User: The target is the chaperone NapD from Geobacteraceae.

Target sequence: MPISGIVVSCRPDEAGGVAEKLAVYQGIEVHGVLADGKIVAVIEADTIDAEVDLVKGLQQMEGVISVQLAYHNFEDAAPEGAHPAGF

Starting minibinder: MSLLVRKQLYRRLMNATMEGIKNRKEEVEFDFEFVDKYGREIVIYFNINFIRLKSGKIYPFIAMEFPPDTLDSESLRDAGLIMNEVMDEILRLQ

A model of the two together, with the target as the first chain:
């Protein structure tokens, strides 16, 4: 199943509240709230489509300036040979 | 993404990562624009943070952002696979 590291950027004074909202969502685990307003979390969804829906929901959440997706394992998304993008 | 677009993204990420390491940057940012299969212009914002490991290697922590209404599963899959390949290759070269 897709698992992504994400960074949710907020105003520093709002990040704590946003992190609390994220923590109650199924499929989201908050791992840290940084002083500059960035929230480090992991999202896990059954499919890439479900992951996209989660990220779109986060982008619409009050207090969220942006959502960045970090390195993650897409093994379910690249089953055959796992060849990186062709060159 | 088309094969051409995937190759272009790989080169952009590799170049940005290698340049960032060469110039001892803590962070590099750039955007990548392409046209999807529906003719829509897509932009992906990339941020690379360079983390020094105890081994002496530089770990390129690559993050991407899709603006609202531009995120889709195919682009996320393709970009994610390319990000992973770039990170793995950079670590292998060190």
């Amino acid at each position: 199943m897709p698992i992504s590291g994400i960074v949710v950027s907020c105003r520093p004074d709002e990040a704590g509240g946003v992190a609390e909202k994220l923590a109650v969502y199924q499929g989201i685990e908050v791992h840290g709230v940084l002083a500059d307003g960035k929230i480090v979390a992991v999202i896990e969804a059954d499919t890439i489509d479900a992951e996209v829906d989660l990220v779109k929901g986060l982008q619409q959440m009050e207090g969220v300036i942006s959502v960045q997706l970090a390195y993650h394992n897409f093994e379910d998304a690249a089953p055959e040979g796992a060849h990186p993008a062709g060159f | 993404m088309s094969l051409l677009v995937r190759k272009q993204l790989y080169r952009r990420l590799m170049n940005a990562t290698m340049e960032g390491i060469k110039n001892r940057k803590e962070e590099v940012e750039f955007d990548f624009e392409f046209v999807d299969k529906y003719g829509r212009e897509i932009v992906i914002y990339f941020n690379i943070n360079f983390i020094r490991l105890k081994s002496g290697k530089i770990y390129p922590f690559i993050a991407m952002e899709f603006p609202p209404d531009t995120l889709d599963s195919e682009s996320l899959r393709d970009a994610g696979l390319i990000m992973n390949e770039v990170m793995d290759e950079i670590l292998r070269l060190q």

Advisor: All structures and binding effects here come from calculation, not experiment.

User: What happens if the binder takes Phe61 to Leu, Arg77 to Lys and Leu81 to Ser?

Advisor: Predicted affinity is about the same, so the starting sequence remains the working design. Leu61 only grazes target Ala70, Lys77 keeps target Ile48 but loses the hydrogen bond to Ala77, and Ser81 leaves target Ala78. The lost contacts seem dispensable here.

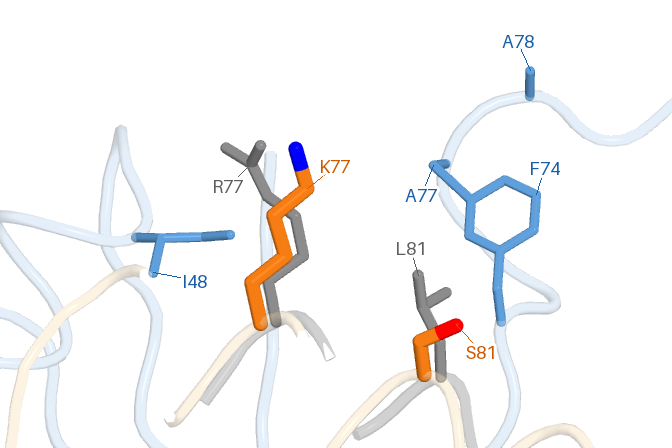
Arg77 to Lys and Leu81 to Ser, old side chains gray and new orange, with target Ile48, Ala77 and Ala78 in blue. In every panel, a dashed line is a polar contact in that particular model; the description keeps to bonds found in a majority of the models.

User: And Met64 to Val, Phe66 to Ser and Asn84 to Met?

Advisor: This variant is predicted to diminish binding, and has no reliable pose. The original residues hydrogen-bond to target Leu69, Gln59 and His72 respectively, Met64 backbone to backbone, but which mutation hurts is unclear.

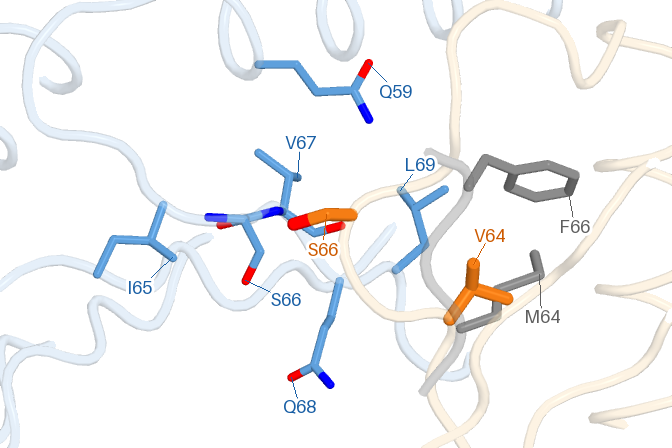
Met64 to Val and Phe66 to Ser, overlaid on the earlier pose beside target Gln59 and Leu69.

User: What about Lys7 to Arg, Asn47 to Leu and Leu76 to Phe?

Advisor: They are predicted to be harmless but no help, and aren't kept. Leu76 rests against target Glu51, while Phe76 also reaches Ile48, Val52 and Leu69. That broader packing brings no net gain in this combination, where binder Ala63 loses target Gln68.

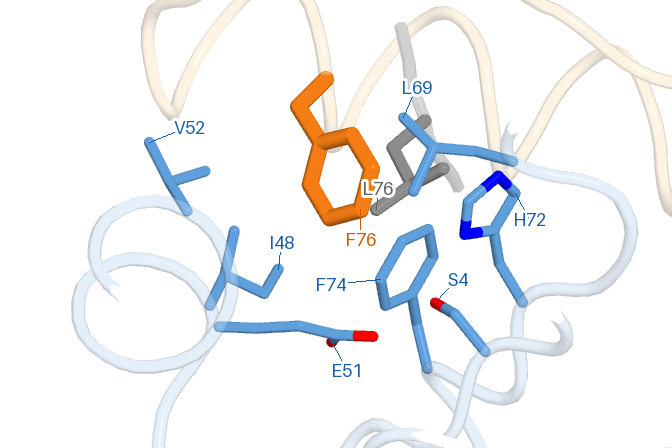
Leu76 to Phe among target Ile48, Glu51, Val52 and Leu69.

User: How do Leu71 to Phe, Leu76 to Tyr, Leu81 to Gln and Met83 to Thr fare?

Advisor: Predicted affinity increases greatly, and this becomes the working design. In a shifted pose, binder Phe71 keeps leucine's contacts with target Val52, Val55 and Lys56 and adds Leu69. Tyr76 leaves target Glu51 to lie against target Leu69 and Tyr71, hydrogen-bonding to Ser4 and the Ala70 backbone. Gln81 moves from target Ala78 to Tyr71, while Thr83 gives up target Ala70. The two rings plausibly fill a hydrophobic patch, with the hydroxyl satisfying nearby polar groups, though no mutation is tested alone.

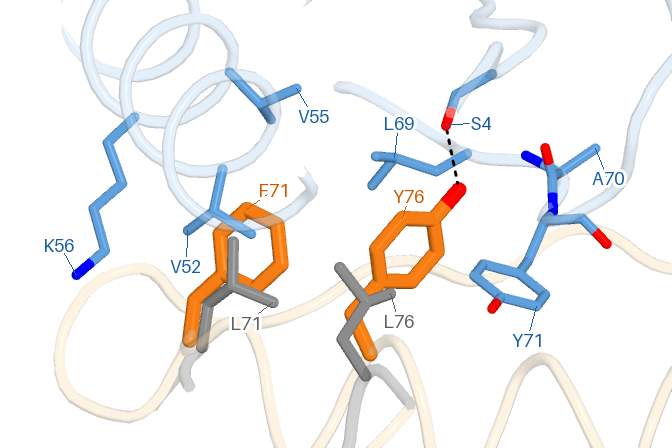
Leu76 to Tyr and Leu71 to Phe near target Ser4, Val55, Leu69 and Tyr71, with the old binder overlaid on the new pose.

User: From there, what about Asn47 to Glu, Leu53 to Trp and Tyr59 to Ile?

Advisor: The calculation strongly disfavors them. Glu47 gains a salt bridge to target Lys38, but positions 53 and 59 lose their packing around target Ala78 and Ala82. The pose shifts, and binder Tyr76 and Gln81 both come off target Tyr71, losses that probably outweigh the new charge pair.

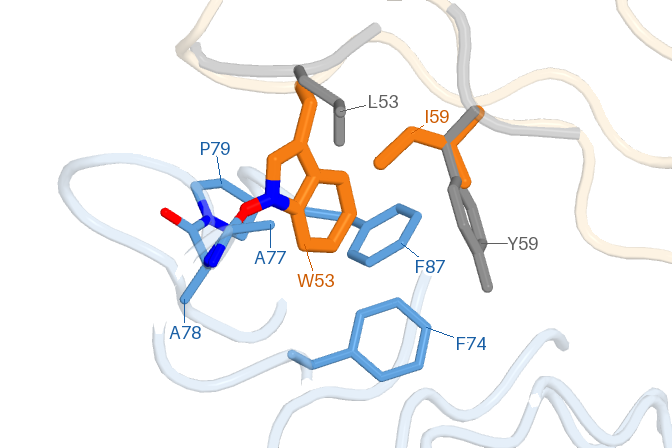
Leu53 to Trp and Tyr59 to Ile near target Phe74 and Ala78, with the old binder overlaid on the new pose.

User: Ile51 to Pro, Ile62 to Ser, Phe66 to Tyr and Phe71 to Leu?

Advisor: That variant comes out far behind in the prediction and cannot be placed with confidence. It removes the Phe71 ring that reaches target Leu69, and proline, lacking a backbone NH, may disrupt the binder's second strand.

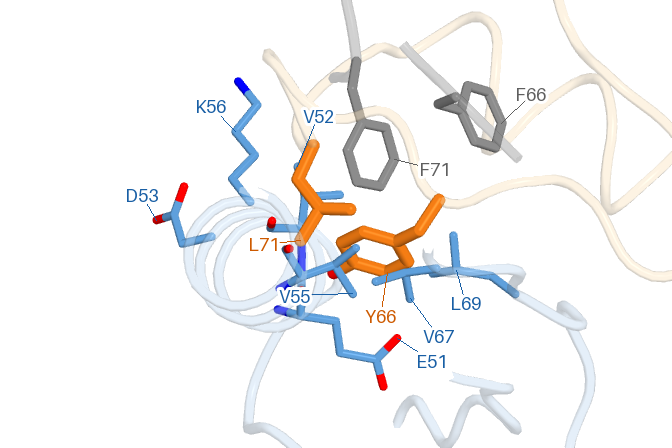
Phe71 to Leu and Phe66 to Tyr on the earlier pose, near target Val52, Val55 and Leu69.

User: What do Glu27 to Ile, Tyr59 to Thr, Phe71 to Asp and Ser73 to Glu do?

Advisor: Predicted affinity decreases sharply, with no trustworthy pose. Judging from the working design, Asp71 would push a charge against hydrophobic target Val52 and Val55, and Glu73 would face target Asp49, serine's hydrogen-bond partner.

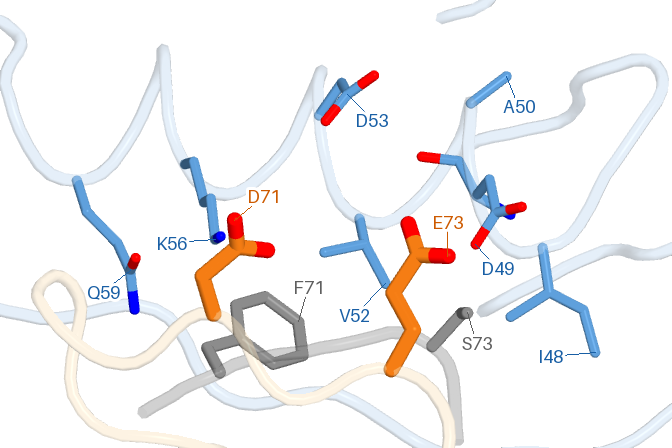
Phe71 to Asp and Ser73 to Glu on the earlier pose, near target Asp49, Val52 and Lys56.

User: Consider Leu53 to Gly, Ser55 to Lys, Phe71 to Leu and Tyr76 to Leu.

Advisor: Together they are predicted to be harmful. Leu71 no longer reaches target Leu69. Leu76 sits against target Ile48, Glu51 and Tyr71 but lacks the hydrogen bonds to Ser4 and Ala70. New contacts elsewhere, including with target His72, don't compensate, which suggests the aromatic pair matters.

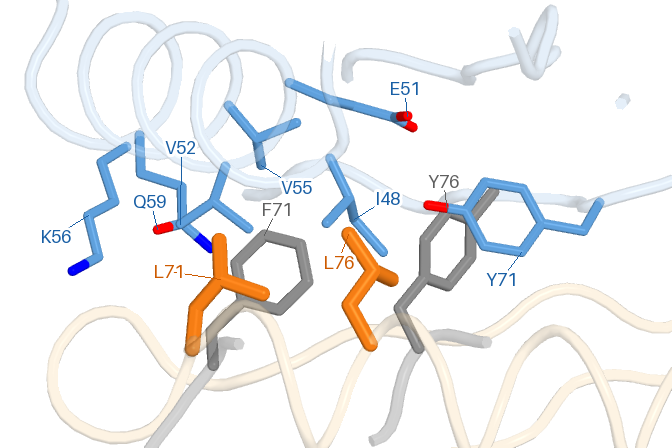
Tyr76 to Leu and Phe71 to Leu with target Ile48, Glu51, Val55 and Tyr71.

User: How about Leu53 to Gly, Phe61 to Leu, Ser73 to Asp and Arg77 to Lys?

Advisor: These are predicted to diminish binding greatly, leaving the pose uncertain. Asp73 may repel target Asp49, while the smaller residues at 53 and 61 could lose packing against target Ala82, Ala70, His83 and Phe87.

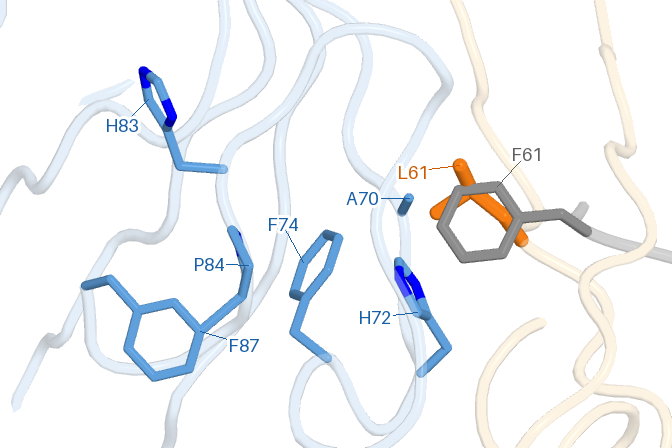
Phe61 to Leu beside target Ala70, His83 and Phe87.

User: And Phe61 to Tyr, Ala63 to Tyr, Met64 to Phe and Tyr76 to Val?

Advisor: The set is heavily disfavored by the calculation, and no dependable complex emerges. Added bulk may crowd the binder strand lying along target Gln68 to Ala70, and valine cannot supply tyrosine's side-chain hydrogen bonds.

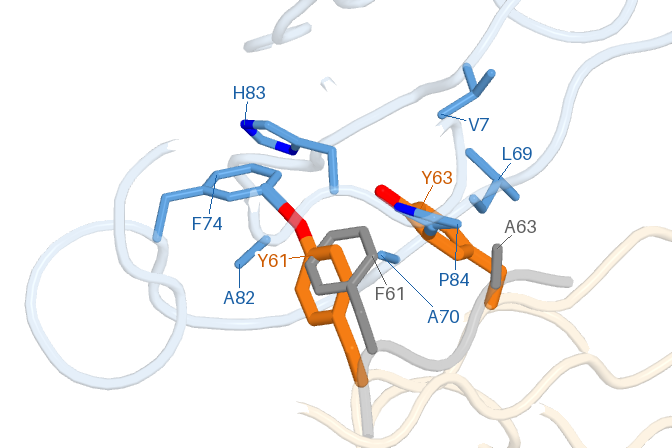
Phe61 to Tyr and Ala63 to Tyr near target Val7, Leu69 and Ala70.

User: What follows from Pro68 to Lys, Phe71 to Leu and Arg77 to Lys?

Advisor: Predicted affinity decreases. Position 68 trades target Gln59 for Gln60, and Lys77 adds target Phe74, but Leu71 again falls short of target Leu69, and Gln81 loses target Tyr71. With Tyr76 still present, this hints that the ring at 71 matters in itself.

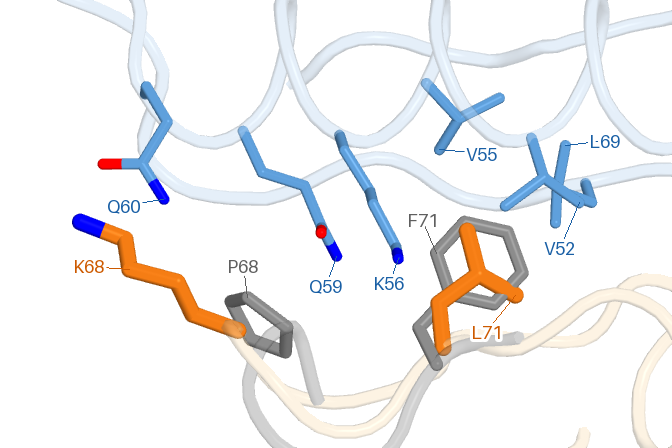
Phe71 to Leu and Pro68 to Lys with target Val55, Gln59, Gln60 and Leu69.

User: Phe61 to Ile, Glu65 to Asp and Tyr76 to Phe?

Advisor: In the prediction this comes out far behind, without a settled pose. Phe76 lacks the hydroxyl for bonding to target Ser4 and Ala70, a plausible cause, although losing the Phe61 ring or shortening Glu65 could contribute.

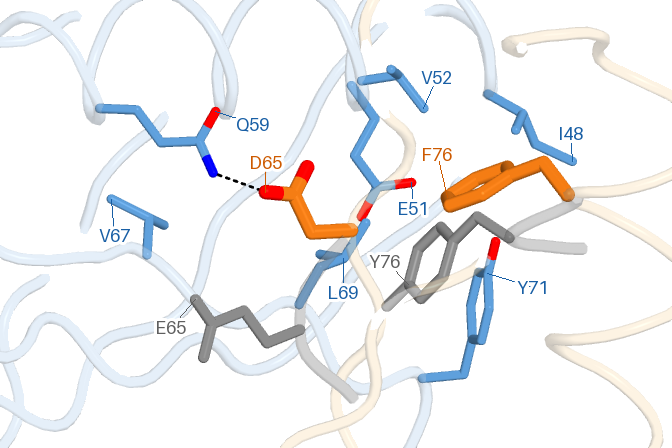
Tyr76 to Phe and Glu65 to Asp near target Val67, Leu69 and Tyr71.

User: What about Tyr59 to Val, Gly80 to Val and Asn84 to Gln?

Advisor: They are predicted to be very harmful, and the binder's placement is unresolved. Gly80 lies close to target Tyr71, so valine may not fit. Asn84's hydrogen bond to that residue's backbone and Tyr59's packing against target Ala78 and Ala82 are also at risk.

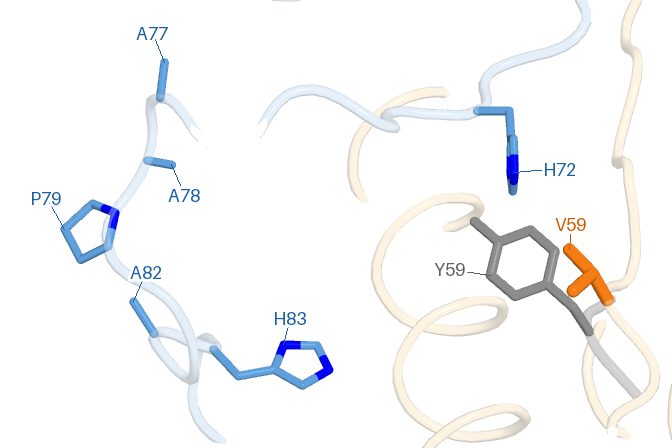
Tyr59 to Val beside target Ala78 and Ala82.

User: Suppose the mutations are Ala63 to Gly, Phe66 to Val and Tyr76 to Phe.

Advisor: Predicted affinity decreases steeply. The pose shifts, and Phe76 still touches target Tyr71 but makes neither of tyrosine's hydrogen bonds. Gly63 only brushes target Gln68, and the binder loop loses its backbone hydrogen bonds from position 66 to target Gln59 and from 71 to target Lys56.

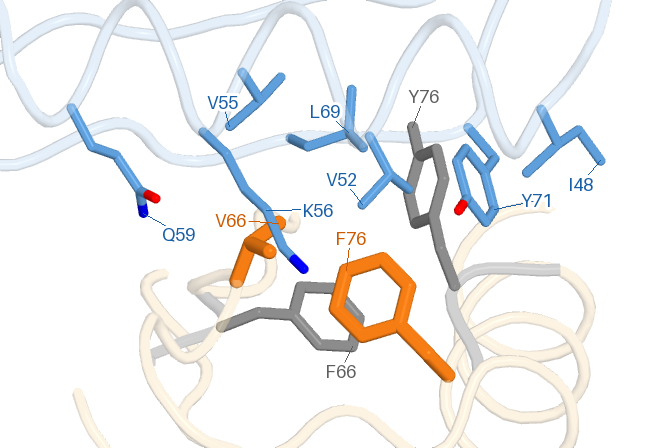
Tyr76 to Phe and Phe66 to Val with target Val55, Lys56, Gln59 and Tyr71.

User: How do Gln8 to Glu, Pro68 to Glu and Tyr76 to Ile compare?

Advisor: They fall far behind the working design in the prediction, with no credible pose. Gln8 has no lasting target contact, so suspicion falls on losing Pro68 against target Gln59, or Tyr76's ring and hydroxyl.

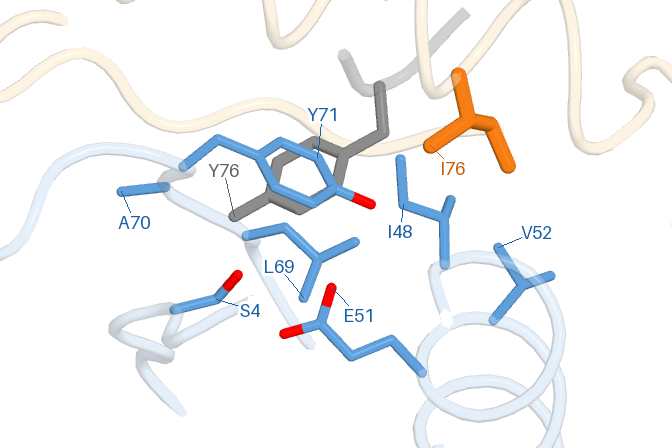
Tyr76 to Ile among target Ser4, Leu69, Ala70 and Tyr71.

User: And Phe61 to Leu, Ala63 to Gly, Phe71 to Glu and Tyr76 to Ile?

Advisor: This combination is predicted to diminish binding severely. Its pose is unreliable, but it strips out two rings that meet target Leu69 and would put a carboxylate by target Val52 and Val55, where shedding water is probably costly.

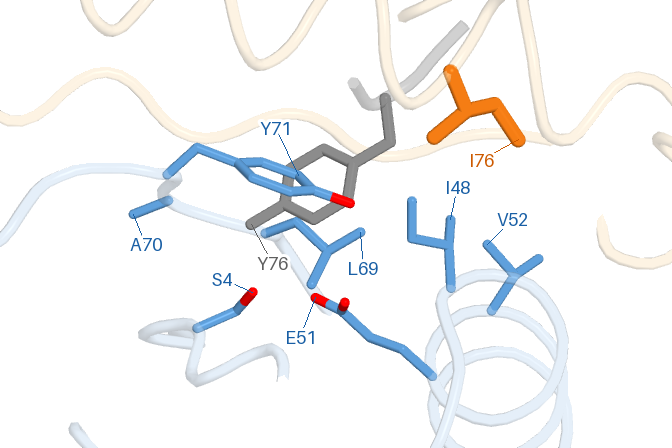
Tyr76 to Ile with target Ser4, Val52 and Leu69.

User: What happens with Gln8 to Glu, Lys54 to Glu and Ala63 to Leu?

Advisor: They are predicted to boost binding greatly, and all three enter the working design. Ala63 touches only target Gln68, whereas Leu63 spans Val7, Gln68 and Ala70 on the target's strands. Neither glutamate makes steady target contact, so leucine covering that surface is the likeliest explanation, though a charge effect can't be excluded.

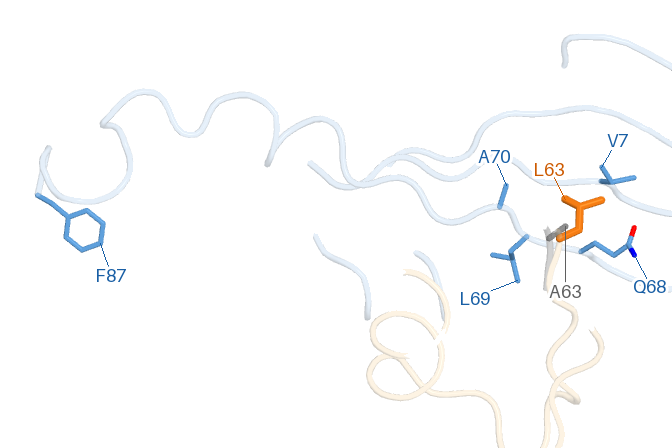
Ala63 to Leu beside target Val7, Gln68 and Ala70.

User: From there, what about Met14 to Val, Ser73 to Glu and Arg77 to Lys?

Advisor: The calculation strongly disfavors this variant. Glu73 still lies against target Ile48 and Asp49, but replaces serine's hydrogen bond to Asp49 with a close pairing of negative charges. Lys77 keeps target Ile48, and position 14 stays off the interface, so repulsion seems the main problem.

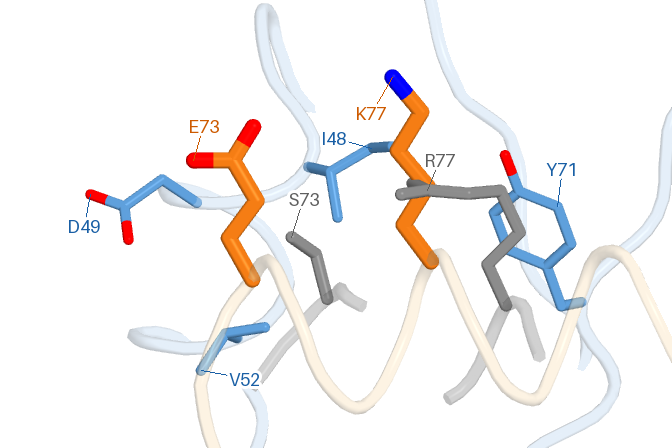
Ser73 to Glu and Arg77 to Lys beside target Ile48 and Asp49.

User: Which design is best overall?

Advisor: The working design, which comes out far ahead of the start in the prediction and has a confidently modelled interface. It carries Gln8 to Glu, Lys54 to Glu, Ala63 to Leu, Leu71 to Phe, Leu76 to Tyr, Leu81 to Gln and Met83 to Thr.

Its sequence: MSLLVRKELYRRLMNATMEGIKNRKEEVEFDFEFVDKYGREIVIYFNINFIRLESGKIYPFILMEFPPDTFDSESYRDAGQITNEVMDEILRLQ

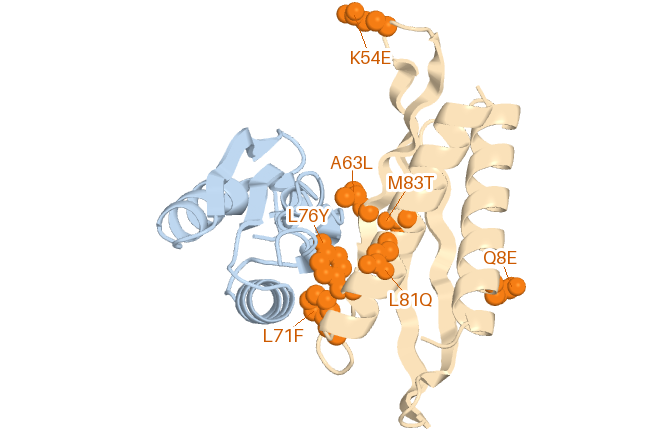
The final complex, target pale blue and binder pale orange, with side chains that differ from the start as orange spheres.

User: So what does this target want from a binder?

Advisor: The predictions favor a binder strand that pairs with the backbone of target Leu69 through Met64, with Phe61 against target Ala70 and a medium-sized hydrophobic side chain, leucine, at 63 reaching target Val7. They favor phenylalanine at binder 71, between the target's helix and Leu69, and tyrosine at 76, which both packs and hydrogen-bonds to target Ser4 and Ala70. A small, neutral hydrogen-bonding residue, serine, suits 73 beside target Asp49. Around these, binder Phe66 and Pro68 meet target Gln59, Arg77 meets target Ile48, and Gln81 meets target Tyr71.

Since the mutations come in groups, these preferences are inferences. The calculation disfavors every variant that puts an acidic residue at binder 71 or 73, or replaces Phe71 or Tyr76, even when 76 loses only its hydroxyl. Variants that shrink Tyr59 or replace Phe66 also consistently fall behind in the predictions.